# A minibinder against coatomer subunit zeta

The surface to be covered on coatomer subunit zeta from Aphanomyces centres on a helix bearing both hydrophobic and charged side chains. It also takes in a strand near the start of the chain, and a short helix and loop near the end. All structures and binding outcomes here are computed predictions, and none is measured.

Target sequence: MLHSAVVTTDKANVLLARYFLPLTTESKRIFEQALFKAVTWSALASVTDDAADAHLVVCDGQFVVYRKFGDLVWFLAGSGEYDELICHDTLTTLLSVSAVHMEKKYTEASFLANHSKILVSLDEMVFQGHLDNNDVQSILQMTKLKAYPPKA

Starting binder, 69 residues: SRDRLRELLEFYARYALGPEQRIIVERLIRMVESPDFSEDEFEDALGELDPPSRNSVYLLFQYWRRRRQ

Predicted structure:
């Protein structure tokens, strides 16, 4: 199953943490602490473009694929049938969709300004730990929504 | 299910908002949890948020309505 998607700064400050199945706050904290300890942050700090290779760690029995994308580090965790290749493909889809939402401005500020769009894109992609939609154009279409109308 | 809308609002408020806008969204969450929940009243109450926060919450609300079908 897919377990989580996490987006952080390069200092492990969490900007988004979506767990696809229920976990206690304690379990989430333990997982994040173990994950961030396993990351080679210095190797990520030297990356200056969006074409950075994906990284893999095994954490808490899960495959965790992560990549630096702009100023941010994006993590996707899965297990069982969701091996490193499927996790990598899923993360690639999330990054492609997020790049459209962020208008290719890959900064912390741009992420926070588009947080809702990224959150609903994740919700469209994954349902109860299963990949439900991995098609970039379909996800983007489902997240095209009307602006708040001016008051009459 | 309104639990999905509440969950989306809680995630947004936790990670994306400063304290003033978060207080308003917490009030909106209480509206969602009410047995008397009215979508029209919720949509009108979004006007209390500053424009960026209002647009973000409205996006979550519209997405929830679409997926409900």

Each step mutates the current lead, the best design so far. Its mutations are carried forward only if predicted binding improves.

## Binder helix 4 and its neighbours

Step 1 changes R to K at position 54 and Y to F at position 63. With both present, the binder's predicted hold stays about the same. These conservative changes keep a positive charge and an aromatic ring, but neither design can be placed reliably on the target. The starting design remains the current lead.

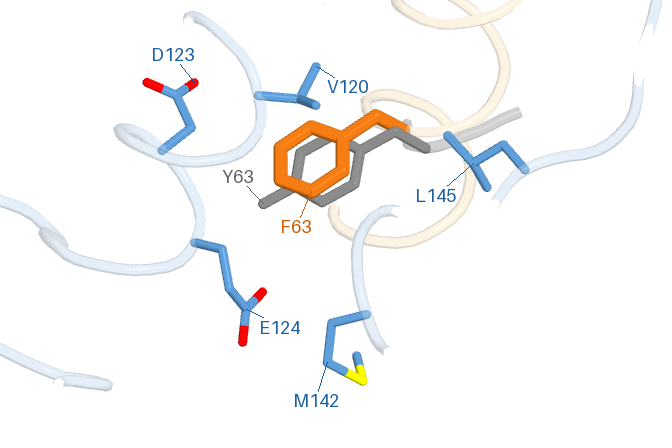
Y to F at position 63 beside target V120, D123, E124 and M142, with the old side chain gray, the new one orange and target residues blue. Here and below, any dashes link polar atoms that lie close in one sampled model; the text follows the consensus of the predictions, so the two can differ.

Under step 2, D to M at position 44, Q to S at position 62 and Y to R at position 63, predicted binding is worse. The binder becomes more positive and loses a ring, but its placement is too uncertain for contacts to explain the decline.

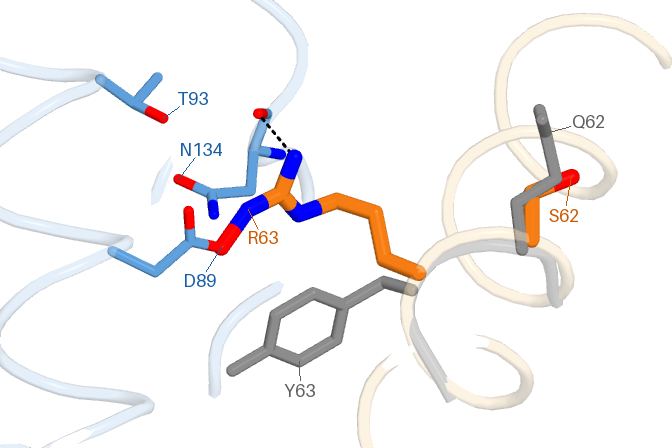
Y to R at position 63 and Q to S at position 62, overlaid, with target D89, T93 and N134.

Step 3 pairs S to N at position 56 with L to F at position 60, and predicted binding moves in neither direction. Both side chains grow, and the binder still has no dependable position on the target.

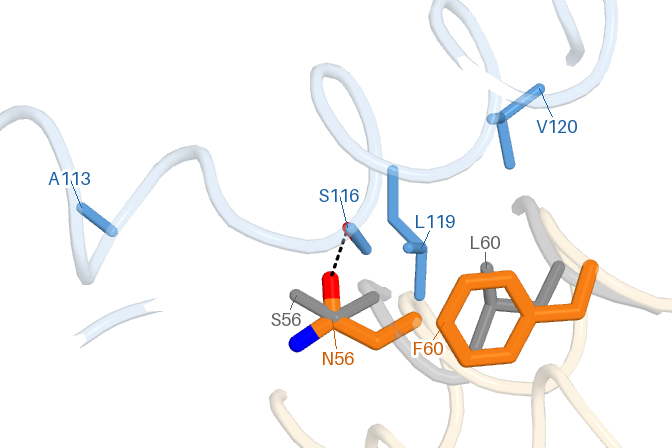
L to F at position 60 and S to N at position 56, with target A113, S116, L119 and V120.

Step 4, Y to N at position 12, Y to R at position 58 and Y to K at position 63, is a predicted regression from the current lead. Losing aromatic surface may be costly, though there are no trustworthy contacts to confirm it.

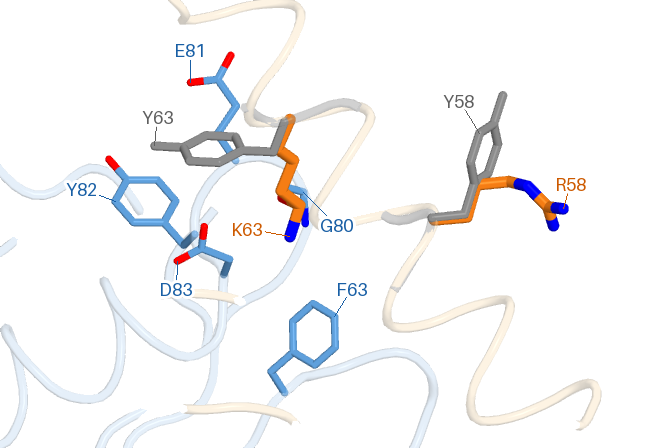
Y to K at position 63 and Y to R at position 58, overlaid, with target F63, E81, Y82 and D83.

For step 5, swap E to I at position 43 and S to G at position 56, and the result is a stronger predicted binder. It now has a defined placement, with a backbone hydrogen bond from binder I43 to target Y148 and binder G56 just grazing target S116. A backbone bond needs no particular side chain, so these contacts do not readily explain the gain. Both mutations enter the current lead.

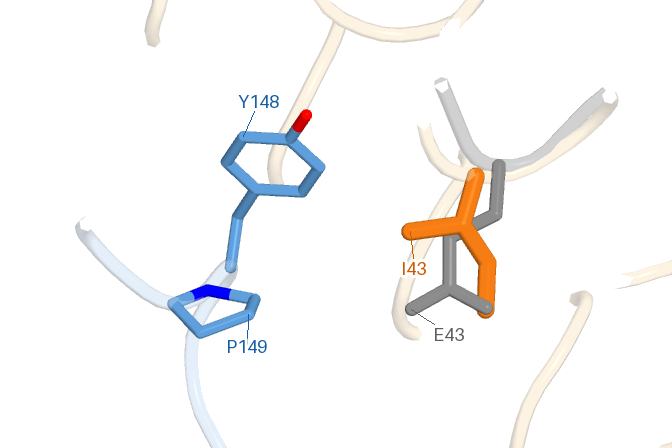
E to I at position 43, with target Y148 and P149.

## Binder helix 1 and the target strand

Step 6 changes Y to R at position 15, A to L at position 16 and R to E at position 54. With these in place, the predicted hold loosens greatly. In the current lead, binder Y15 lies against target L16, A17 and H115 and hydrogen bonds to the backbone of A17. Binder A16 meets target H115, and binder R54 meets target Y148. The variant has no reliable placement, perhaps because new charge and bulk disturb this packing.

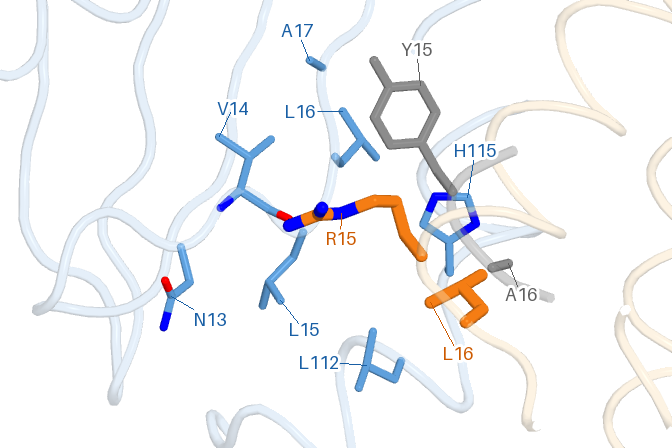
Y to R at position 15 and A to L at position 16, with target L16, A17, L112 and H115.

Under step 7, Y to H at position 15, L to F at position 46 and R to E at position 66, modelled binding is far worse. Besides the tyrosine, the binder gives up L46, which rests on target Y148, and R66, which touches target M142 and bonds to the backbone of Q141. Glutamate cannot donate that hydrogen bond. Placement again becomes uncertain, and the three effects cannot be separated.

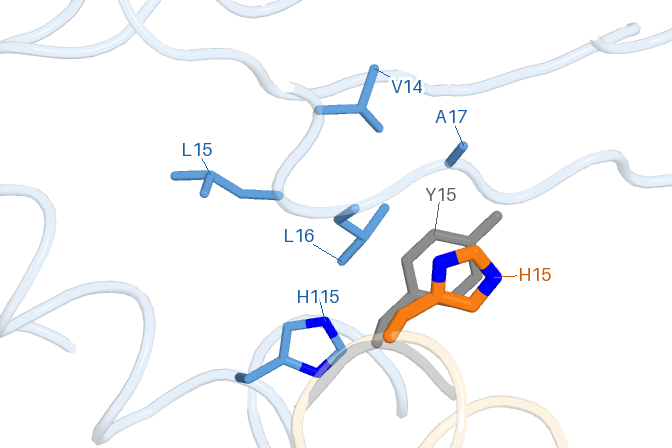
Y to H at position 15, with target V14, L15, L16, A17 and H115.

Step 8 combines F to I at position 11, I to E at position 43 and E to A at position 48, and predicted binding moves sharply upward. Binder F11 spreads over target L16, A17, R18, H115 and L119, whereas I11 touches only R18 and L119. Binder Y15 now reaches target V14, and binder Y63 settles against target E124. The smaller side chain may let the helices seat better, although no variant isolates it. The restored binder E43 keeps the backbone bond to target Y148, and binder A48 makes no lasting contact. This design becomes the current lead.

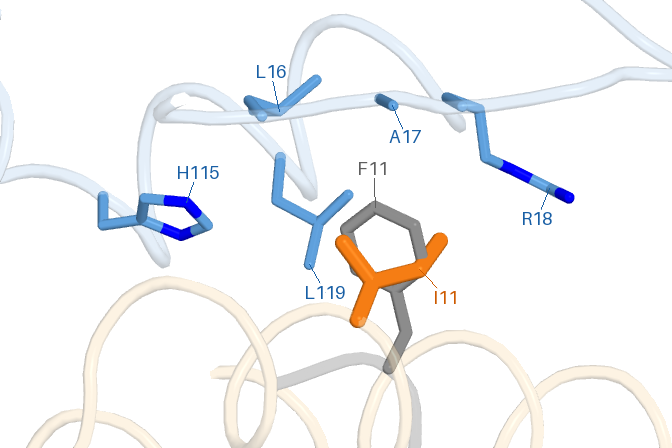
F to I at position 11, with target L16, A17, R18, H115 and L119.

Step 9, Y to S at position 15 and Y to W at position 58, is a predicted setback. The binder's serine touches only target H115, abandoning the strand from V14 to A17. Binder W58 gains a bond to the backbone of target K146 and keeps A147 and Y148, but loses P149. Contacts between binder E43, L59 and Y63 and target Y148, V120 and E124, respectively, also lapse, suggesting a wider disturbance.

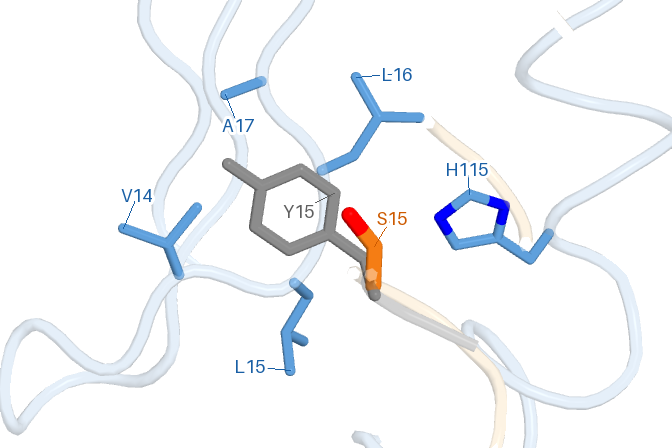
Y to S at position 15, with target V14, L15, L16, A17 and H115.

In step 10, swap Y to W at position 15 and R to L at position 66, and the binder ends up weaker in the prediction. Tryptophan covers the same strand residues as tyrosine. Binder L66 still touches target M142, but its side chain cannot bond to the backbone of Q141 and M142. That loss plausibly outweighs a new contact between binder L60 and target L119, though the larger ring may also cost something.

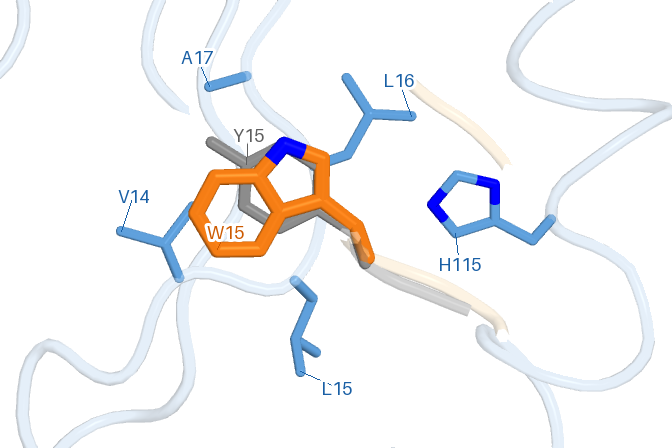
Y to W at position 15, with target V14, L15, L16, A17 and H115.

## Along the target's central helix

Step 11 changes D to F at position 44, L to D at position 60 and Q to V at position 62. With all three present, the computed hold loosens severely. Binder D44 only brushes target Y148, but binder L60 rests on target S116, and binder Q62 lies along target L145 and K146, bonding to the latter's backbone. Burying a carboxylate and removing that bond could both hurt, but the variant cannot be placed well enough to tell.

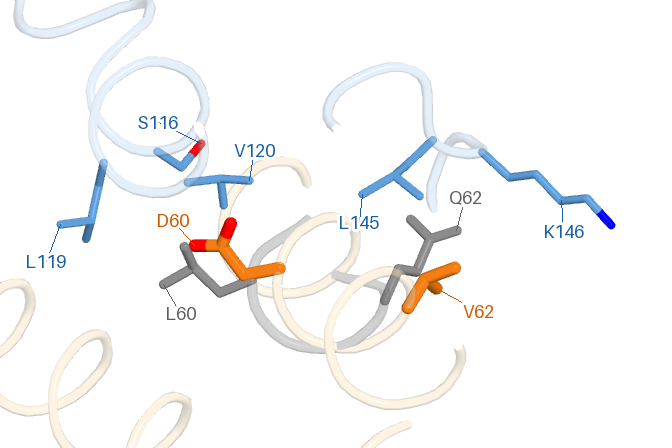
L to D at position 60 and Q to V at position 62, overlaid, with target S116, L119, L145 and K146.

Under step 12, I to N at position 11 and R to E at position 14, expected binding is worse. Binder N11 keeps target L119 and trades packing against R18 for a bond to the backbone of A17. Binder position 14 has no stable contact in either form, but its charge reversal could act at a distance. The contacts leave the cause open.

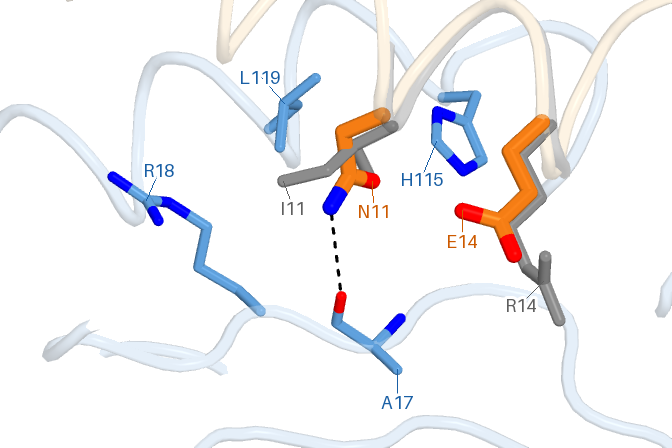
I to N at position 11 and R to E at position 14, with target A17, R18, H115 and L119.

Step 13 pairs I to D at position 11 with G to S at position 56, and predicted binding stays roughly level. Binder D11 still touches target L119 and forms a salt bridge with target R18, while binder E7 loses its own. Binder S56, like glycine, only skims target S116. Binder N55 gains a bond to the backbone of target Y148, as binder L8 and Y63 lose some packing. Gains and losses appear to cancel, and the current lead stands.

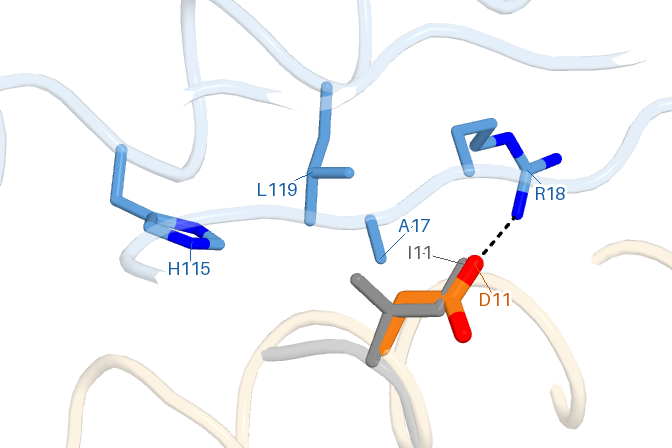
I to D at position 11, with target A17, R18, H115 and L119.

Step 14, Y to R at position 12, D to G at position 44 and Y to R at position 58, is a modelled regression from the current lead. The new arginines hydrogen bond to target S116 and Y148, but give up the tyrosines' packing against target H115, A147 and P149. Binder positions 43, 44, 46 and 54 also lose their contacts with target Y148. Added polar bonds seem a poor exchange for broad ring surfaces.

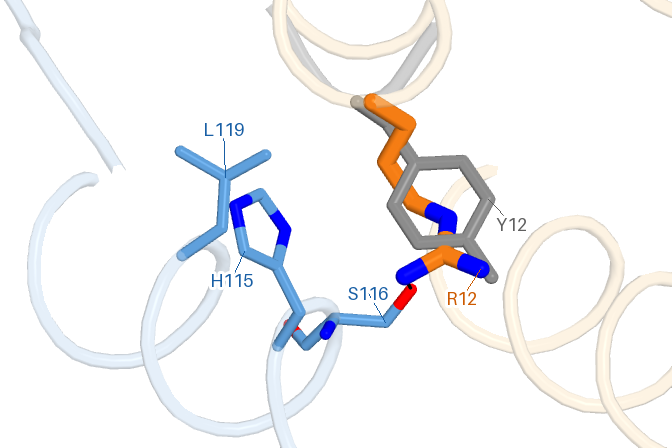
Y to R at position 12, with target H115, S116 and L119.

For step 15, swap L to F at position 8 and R to K at position 54, and the design is predicted to bind much like the current lead. Binder F8 covers target L119 and D123 as leucine does, and binder K54 stays against target Y148. The bond from binder N55 to that residue's backbone appears, while binder I11 leaves target R18. Similar chemistry apparently does similar work.

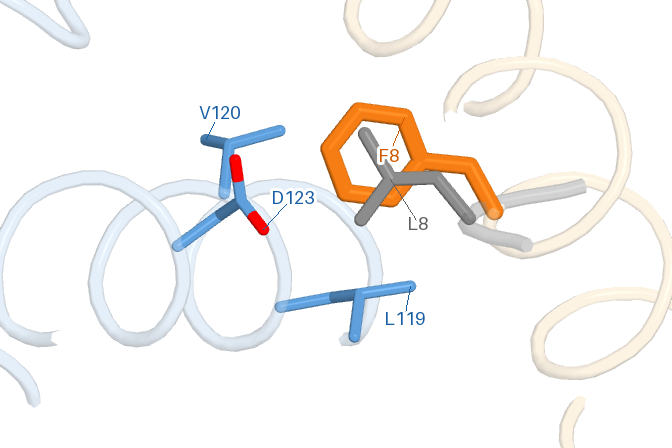
L to F at position 8, with target L119, V120 and D123.

Step 16 changes I to M at position 11, Y to T at position 15 and L to E at position 59. Once these are present, the predicted hold is far looser. Binder M11 keeps isoleucine's partners. Binder T15 bonds to target H115 and the backbone of target L15, but leaves V14 and A17. Binder E59 bonds to target S116 and forms a salt bridge with K117, but loses V120. Despite new contacts from binder N55, the links made by binder E7 and E43 break, and binder R14 nears the like charge of target K28. Lost nonpolar coverage is a likely contributor.

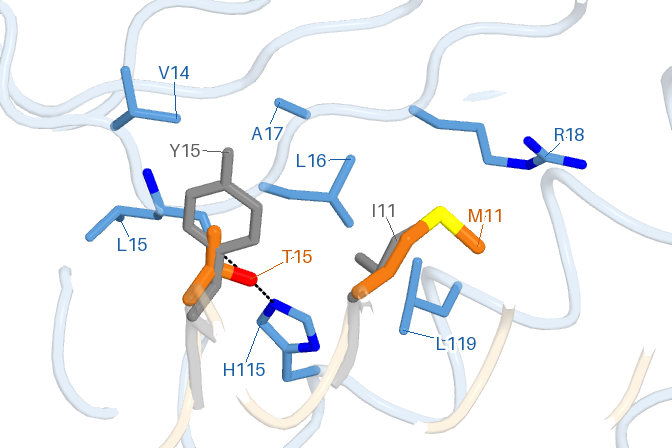
Y to T at position 15 and I to M at position 11, with target V14 through R18, H115 and L119.

## The target's acidic patch and terminal loop

Under step 17, L to F at position 8 and Y to S at position 63, predicted binding is essentially unaffected. Binder Y63 contacts target V120, D123, E124 and M142 and hydrogen bonds to both acids, whereas serine keeps only V120. Binder R66 also loses its bond to target Q141. Binder F8 retains leucine's partners and binder L60 gains target L119, but the contacts do not fully explain this tolerance.

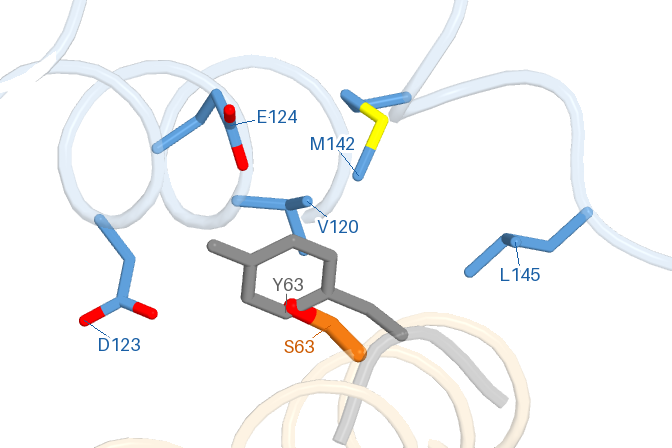
Y to S at position 63, with target V120, D123, E124 and M142.

Step 18 combines E to G at position 43, R to L at position 54 and Q to V at position 62, and predicted binding moves steeply downward. Binder positions 43, 46 and 54 all release target Y148. Binder V62 touches that ring, but loses target L145 and K146, including the backbone bond. Binder L59 also leaves target S116 and V120, suggesting that the disruption spreads from loop to helix.

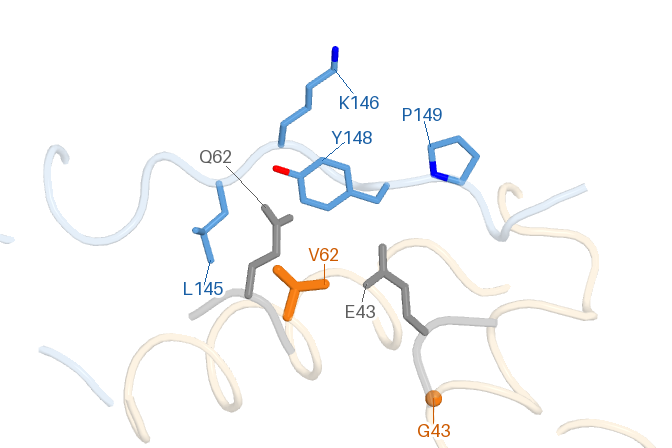
Q to V at position 62 and E to G at position 43, with target L145, K146, Y148 and P149.

## The whole interface

The best design comes from step 8. It has a confidently modelled interface and is predicted to bind far better than the start. Its net mutations are F to I at position 11, E to A at position 48 and S to G at position 56.

Final binder: SRDRLRELLEIYARYALGPEQRIIVERLIRMVESPDFSEDEFEDALGALDPPSRNGVYLLFQYWRRRRQ

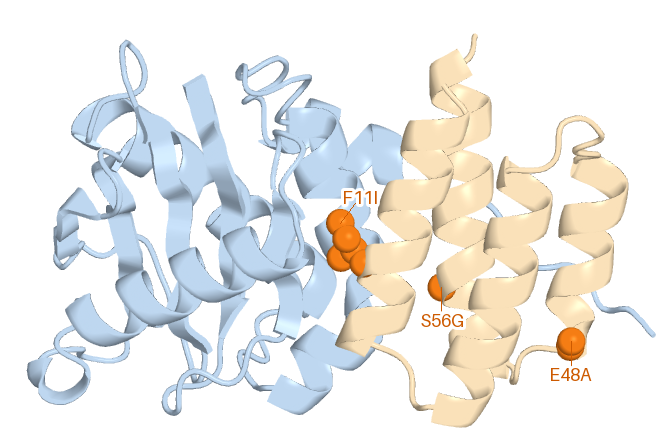
The final complex, with the target pale blue, the binder pale orange and side chains that differ from the start as orange spheres.

Every step changes several residues, so lessons about single positions are inferences. On binder helix 1, the predictions favor Y15 across the target strand, Y12 against target H115 and S116, and a side chain smaller than phenylalanine at position 11 (isoleucine, or possibly aspartate facing target R18). On helix 4, they favor hydrophobic residues at positions 59 and 60 against the central helix, Y58 beside target Y148, and the hydrogen bond donors Q62 and R66 reaching the target backbone.

Binder positions 8 and 54 accept conservative changes, and position 63 is more forgiving than its contacts suggest. The predictions disfavor replacing the tyrosines at positions 12, 15 and 58, putting acids at 59 or 60, and removing the long donors at 62 and 66, even when new polar contacts appear in return.